Engineer: The binder covers a largely helical, hydrophobic surface, edged with charged residues, on a TenA family protein from Legionella.

The target sequence is: MYSKSLSFFSKPLKKTHFVSTLIKTPPIARNLEKIYKHPFNQQLFDGSLNPDAFGYFLHDDYIYLHHYALILKKIATRASKVNPKLSQQLAYLHSDIISGEQRMQERYKKYFTHTETSQPGVAISSYIEFLKEKSLDSEELPVSLCSIFPCFWIYYQLGTKKLAPSQLVQNPYKDWIKTYSNATFVEATLTLADTIDVLALESTTSTQIKMKAAFAQSVGYELQFFDESNSSENILVDYHTAL

The starting design, a 73-residue minibinder, is: DKKDRDSYSRHEKLQEKLQKLLKKAMKFMRRMDDGDDDDDDDDDDDDDDDFNAAFGFRMYIIMLAILIIMAIL

Folding the sequences together gives this model.
């Protein structure tokens, strides 16, 4: 079922389905399929995931989310003009980054088995570098949005996975999984997709090509991250030799 | 034009909904920081799992995305 937020843009002739076309484009579609059927995600959702693999994933996801939030804040600042309301709201959010880091570290402390190193694996390191580049003022806003959007889309899609309530109650990862289907997250994801569609309609073909490339690159990094997390036993053993 | 009016009204409703979502998320973040919170308009909200699942970062990320959308619209 396509989202209710698509109804906010009531002109199907102007709405060219840019995001929906991108997710069906063979290179992107294939990598998205690999993510959705990934052994890591299958085991996460059925509760069988090795806690060490989850710890690897969580450590790198933590570092990713820290930088991702800063990247989003930079994009929000670029998108907003001198708007006192939005500027005040942005300033308030800036002060909360450190608090959020401390709360997550405390809640999942038992899974951070390799916290002696602050360096993420190759997937997250490369992804962060790429997103930072796409967040620069010299980059076109629609391209920047396409770089950060696949994270939202992927986790939204994972969150549509149908699980019986009894499966969730017994799953040691249930609180983590519930974030994928949070109602505010879902609405933000669908509305962000609609926003990208509008921007694509207003963009040149050259910009649309860059938008597609950025989207595809981010999906690639997300798949690489799941690959690394799934093989974390080998990565943890080879951690100092592979890096 | 009527289409322009329908689009304008839908845009305003979306902005109002986004403001409500942002306010809810900001209230959630203040509760995590202070532990002392003024709970008004409480009946509409039954998402205790949002507190546990959001870890601050996820709710923070969601609020930033909402701000981006509001700035563009």
């Amino acid at each position: 079922m396509y989202s209710k937020s698509l109804s906010f843009f009531s002109k199907p002739l102007k709405k060219t389905h840019f995001v929906s076309t991108l997710i069906k484009t063979p290179p992107i579609a294939r990598n998205l399929e690999k993510i959705y059927k990934h052994p890591f995600n299958q085991q996460l959702f059925d509760g069988s995931l090795n806690p060490d693999a989850f710890g690897y994933f969580l450590h790198d996801d933590y570092i990713y989310l820290h930088h991702y939030a800063l990247i989003l804040k930079k994009i929000a600042t670029r998108a907003s003009k001198v708007n006192p309301k939005l500027s005040q709201q942005l300033a308030y959010l800036h002060s909360d980054i450190i608090s959020g880091e401390q709360r997550m570290q405390e809640r999942y402390k038992k899974y951070f088995t390799h916290t002696e190193t602050s360096q993420p694996g190759v997937a997250i390191s490369s992804y962060i570098e790429f997103l930072k580049e796409k967040s620069l003022d010299s980059e076109e806003l629609p391209v920047s949005l396409c770089s950060i959007f696949p994270c939202f889309w992927i986790y939204y899609q994972l969150g549509t996975k149908k699980l019986a309530p009894s499966q969730l109650v017994q799953n040691p990862y249930k609180d983590w999984i519930k974030t994928y289907s949070n109602a505010t997250f879902v609405e933000a994801t669908l509305t962000l997709a609609d926003t990208i569609d509008v921007l694509a309609l207003e963009s040149t073909t050259s910009t649309q090509i860059k938008m597609k490339a950025a989207f595809a690159q981010s999906v690639g990094y997300e798949l690489q991250f799941f690959d690394e997390s799934n093989s974390s036993e080998n990565i943890l053993v080879d951690y100092h030799t592979a890096l | 034009d009527k289409k322009d009016r329908d689009s304008y009204s839908r845009h305003e409703k979306l902005q109002e909904k986004l403001q409500k979502l942002l306010k809810k998320a900001m209230k959630f973040m203040r509760r995590m920081d202070d532990g002392d919170d003024d709970d008004d308009d409480d009946d509409d909200d039954d998402d205790d799992d949002d507190f546990n699942a959001a870890f601050g970062f996820r709710m923070y990320i969601i609020m930033l995305a909402i701000l981006i959308i509001m700035a563009i619209l």

How do they meet?

Analyst: The binder's third helix lays mostly nonpolar side chains along that surface, and its first helix adds contacts alongside. All structures and outcomes here come from a prediction model, not from measurement, so real binding may differ.

Engineer: What does A65D do to the starting design in the first trial?

Analyst: It ranks far worse. Binder A65, in the third helix, rests against target F152, and with aspartate there the model finds no reliable placement for the binder. The likely cause is the cost of burying a charge beside an aromatic ring.

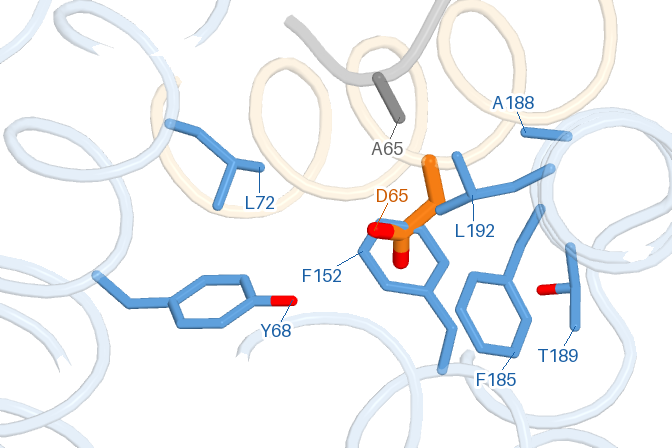
A65D is overlaid on the earlier pose near target F152, F185 and L192, with the old side chain gray, the new one orange and target residues blue. Throughout, dashed lines are the polar contacts of just the one model drawn; the text follows the consensus of the predictions, so the two can differ.

Engineer: What about M32Q, D33Q, G56W and I68Y together?

Analyst: The modelled interface deteriorates sharply, leaving no trustworthy pose. Originally, binder M32 and D33 meet target R103, the aspartate through a salt bridge, while G56 only grazes it. Binder I68 nestles against target L72, I75 and A76. The new aromatic rings may be too bulky, but no substitution can be singled out.

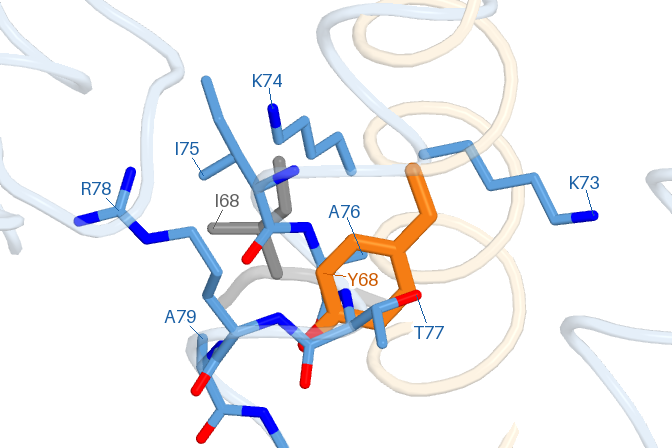
I68Y is overlaid on the earlier pose beside target I75, A76 and A79.

Engineer: And M32D alone?

Analyst: It is predicted to be neutral, so the starting design stays. The methionine in the first helix leans on target R103, whereas the aspartate makes no lasting contact, which suggests this interaction is dispensable.

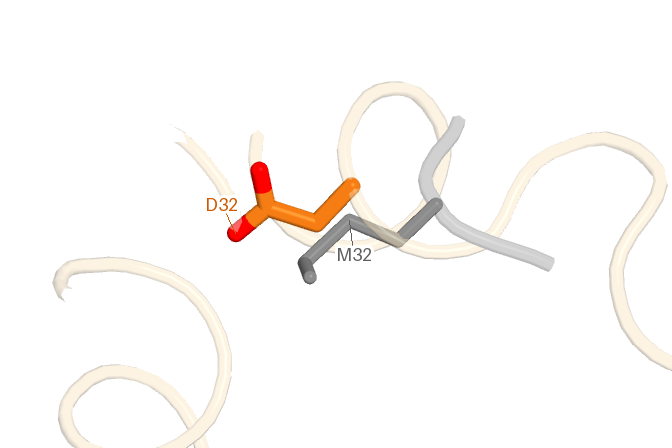
M32D is shown with the old binder overlaid on the new pose and no target residue close enough to draw.

Engineer: How do L21M, R58Q, A65I and A71I fare?

Analyst: Computed binding goes down steeply, and the binder's position becomes uncertain. Before the change, binder L21 touches target T184 and E187, and binder R58 forms a salt bridge with target D61 and a hydrogen bond to T179. Binder A65 faces target F152, and binder A71 faces target A79 and S80. Losing the charge pair or crowding the alanine sites could each contribute.

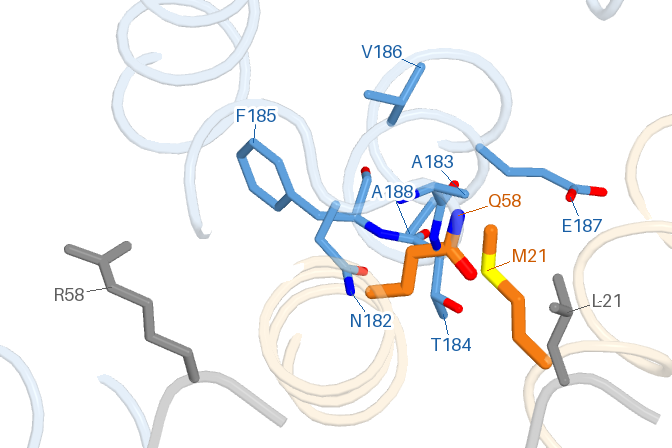
R58Q and L21M are overlaid on the earlier pose, with target T184, F185 and E187 drawn.

Engineer: What happens with R30K?

Analyst: The ranking is essentially unchanged, and the substitution is not kept. Neither residue holds the target steadily from this first-helix position. Binder D33 is no longer close to the like charge of target D96, but that brings no evident benefit.

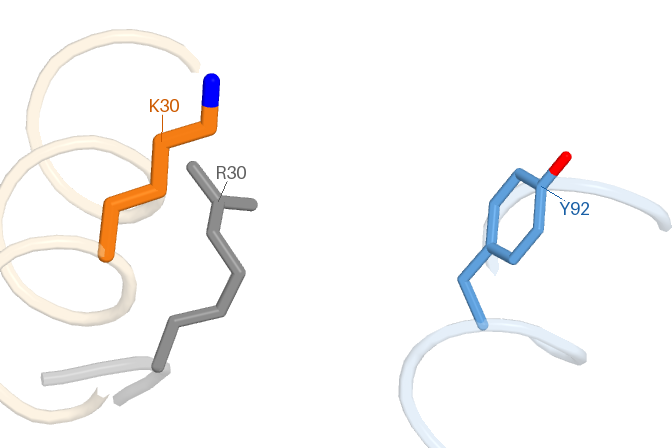
R30K is shown near target Y92.

Engineer: What follows from L14A, R58M, I62N and M70L?

Analyst: The design ranks much worse, with no dependable pose. In the starting design, binder L14 covers target T191, binder I62 meets target T184 and F185, and binder M70 meets target L86. Asparagine puts a polar group where isoleucine met an aromatic ring, and methionine cannot reproduce the salt bridge of binder R58. Both are plausible costs, though neither is isolated.

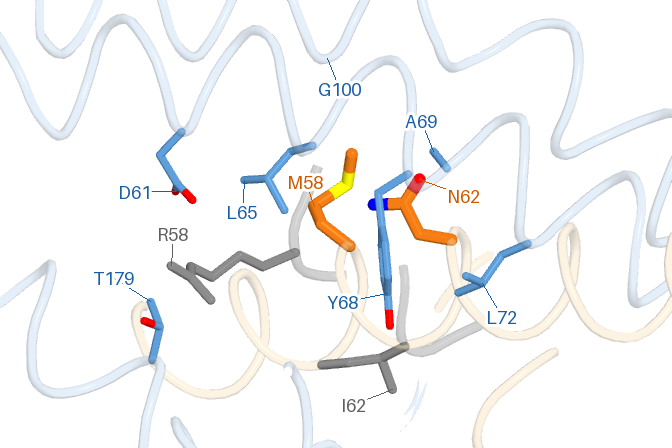
R58M and I62N are overlaid on the earlier pose, with target D61, L65 and T179 drawn.

Engineer: And M26K?

Analyst: Computed binding stays about level, so the starting design remains the best design so far. Binder M26 only brushes target Q89, and lysine makes no consistent contact. The pose moves, with binder L64 reaching target I97 and binder F57 leaving target G100, to little net effect.

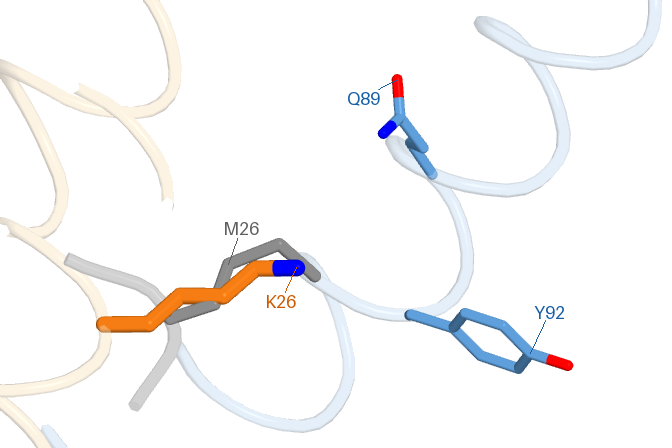
M26K is shown near target Q89 and Y92.

Engineer: What does F55Y do?

Analyst: The modelled interface improves, making this the best design so far. The phenylalanine in the third helix has no stable partner on the target. Tyrosine lies against target K178, T179 and N182 and hydrogen-bonds to the backbone of K178, while binder F57 gains target H66. The added hydroxyl probably lets the ring anchor at this polar edge.

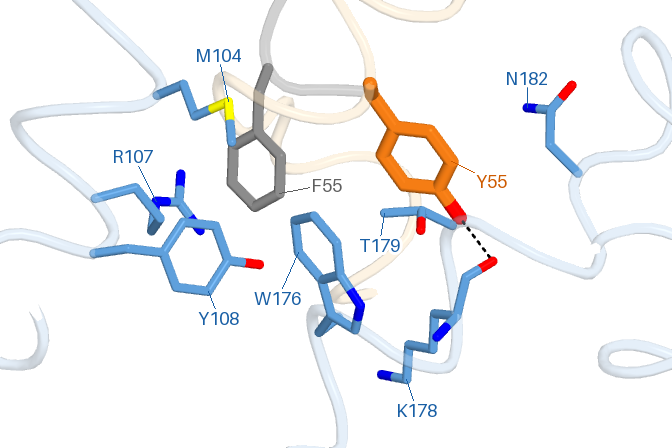
F55Y is shown with target K178, T179 and N182.

Engineer: With Y55 in place, what about R10K, A54I, F57L and A65G?

Analyst: That combination is predicted to be deleterious and is dropped. Binder position 10 loses its faint contact with target K11 and D194. Binder I54 keeps target W176 and adds Y62, while binder L57 keeps target L65 and H66 and trades E101 for Y62 and M104. Binder G65 loses target F152, and the pose shifts. Glycine may leave a gap and loosen the helix, but its share of the loss is unknown.

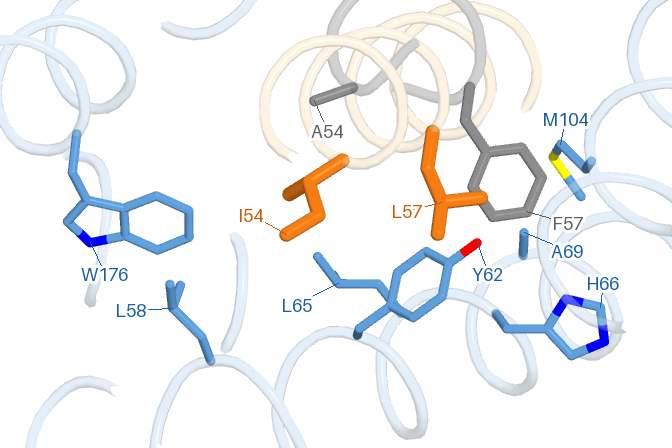
F57L and A54I are shown with target Y62, L65, H66, M104 and W176.

Engineer: How about N52K, Y60H, I61V and A71I?

Analyst: Computed binding goes down a long way. Binder position 52 lets go of target R107, perhaps through charge repulsion. Binder H60 hydrogen-bonds to the backbone of target I97 but gives up the tyrosine's contacts with target A69 and L93. Binder V61 keeps target Y68 but loses L65, A69 and F152, while binder I71 adds target A76. The pose shifts, and thinner hydrophobic packing at the centre may outweigh the gains.

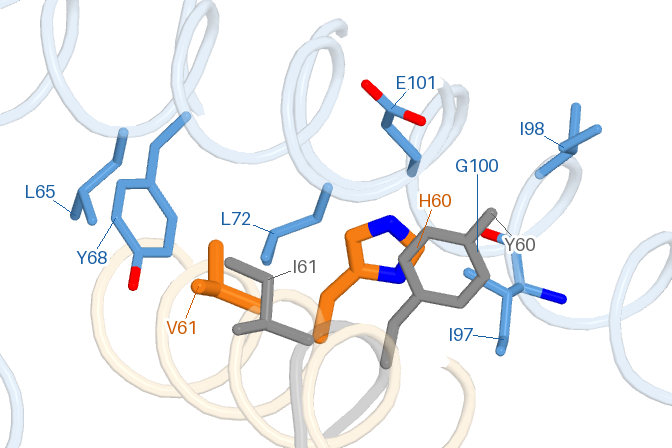
Y60H and I61V are shown with target L65, Y68, I97 and E101.

Engineer: What comes of D33E, N52D, A54S and Y60W?

Analyst: This variant ranks far below the best design so far, and the model cannot settle on its placement. Beforehand, binder D33 sits near target D96, binder N52 touches target R107, binder A54 touches target W176, and binder Y60 fits against target A69, L93 and I97. Tryptophan may not suit that space, though the other substitutions cloud the issue.

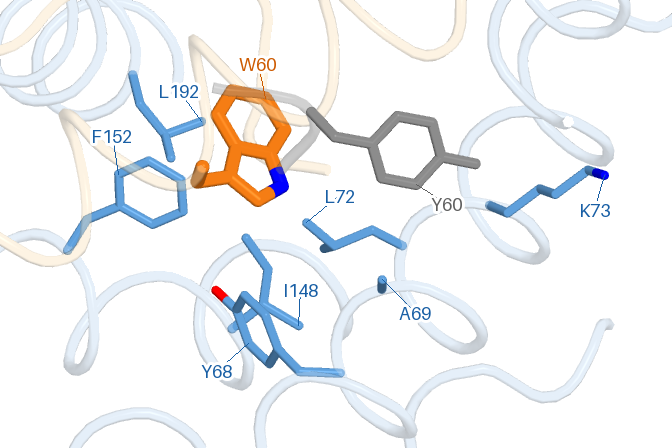
Y60W is overlaid on the earlier pose near target Y68, A69 and L72.

Engineer: And K3E, F28E, A53M and I69A?

Analyst: The modelled interface improves greatly, and all four join Y55 in the best design so far. Binder positions 3 and 28 have no persistent target contact before or after. Binder A53 only skims target R103, M104 and R107, whereas the longer methionine settles against target Y62 and R107. Shrinking binder I69 to alanine exchanges target T191 and L192 for T195.

In the first helix, binder H11 gains a hydrogen bond to target E202 and binder L14 reaches target D194, while binder K17 loses its salt bridge to target E187. The helices may seat better, but no substitution earns the credit alone. Those H11 and L14 contacts also appear in the poorly ranked variant containing Y60H, so they are not enough by themselves.

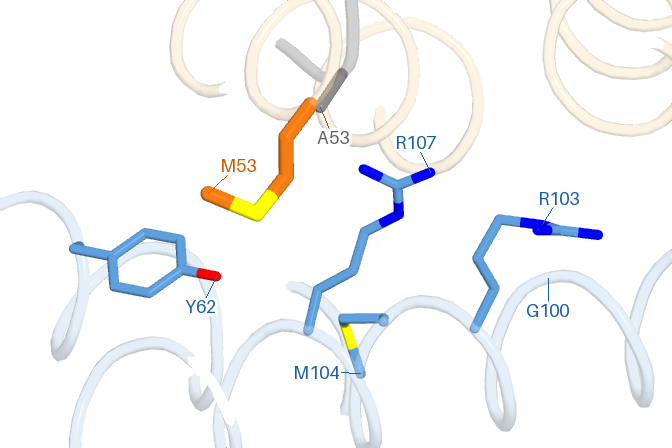
A53M is shown with target Y62, R103, M104 and R107.

Engineer: What does R30K do in this design?

Analyst: It is predicted to be neutral, and arginine stays. Binder R30 now forms a salt bridge with target D96, and lysine preserves it, so either positive side chain appears to serve.

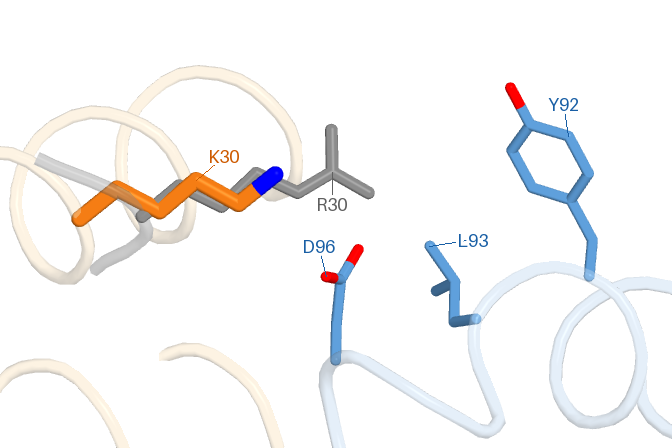
R30K is shown with target Y92, L93 and D96.

Engineer: What about K17G, D36E, M63Y and L73F?

Analyst: The modelled interface deteriorates markedly, and the set is discarded. Binder position 17 loses target T191, and binder position 63 swaps target I97 for L93. Binder E36 gains a salt bridge with target R107, and the terminal F73 adds target T195 to its contact with V198. However, binder L21, L22 and K24 lose target T191, L93 and T184, respectively. Glycine may unsettle the first helix, or tyrosine may displace it.

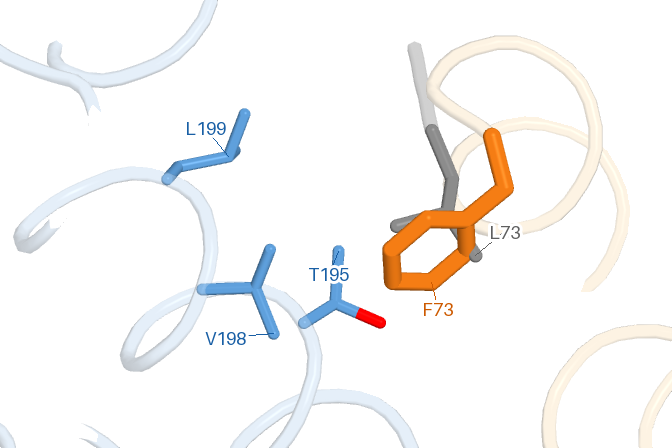
L73F is shown with target T195, V198 and L199.

Engineer: And D50M?

Analyst: It ranks about the same and is not retained. The aspartate in the third helix makes no regular contact, while methionine reaches target L58 and Y111. The contacts do not explain why this added packing brings no gain.

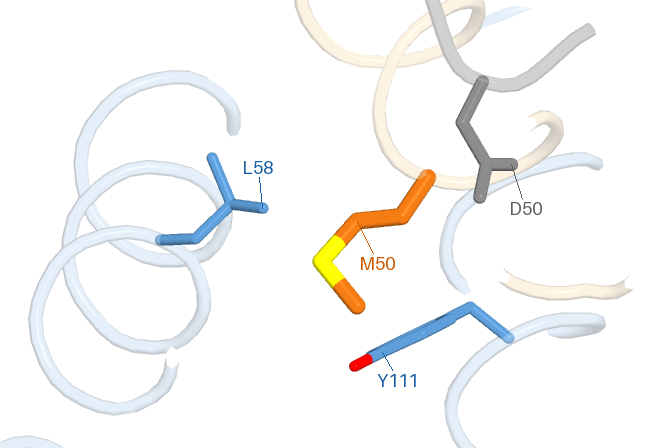
D50M is shown with target L58 and Y111.

Engineer: Which design is best overall?

Analyst: The one carrying K3E, F28E, A53M, F55Y and I69A ranks far better than the start and has a confidently predicted interface.

Its sequence is: DKEDRDSYSRHEKLQEKLQKLLKKAMKEMRRMDDGDDDDDDDDDDDDDDDFNMAYGFRMYIIMLAILIAMAIL

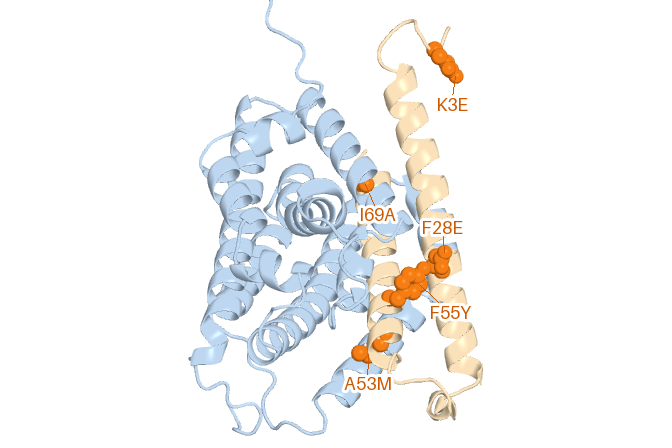
The final complex is shown with the target pale blue, the binder pale orange and the side chains that differ from the start as orange spheres.

Engineer: What does this target want from a binder?

Analyst: The predictions favor a closely fitted hydrophobic face on the third helix. Binder F57 and Y60 set aromatic rings against target Y62, L65, I97 and M104. Binder I61, I62 and a small A65 surround target F152. Binder L64, L67, I68 and I72 extend the nonpolar strip over target L72, L93, I75 and L199. From the first helix, binder L14, L18 and L21 cover the area around target T191.

At the edges, the predictions favor tyrosine at binder position 55, although its contacts do not persist in the final model, and methionine at 53 with alanine at 69 as part of a group. Binder position 30 accepts either arginine or lysine opposite target D96.

The clearest thing to avoid is aspartate at binder position 65. Replacing binder R58 or Y60, enlarging A71 and putting glycine in the helices also accompany worse rankings, but only in combinations, so those warnings are less certain.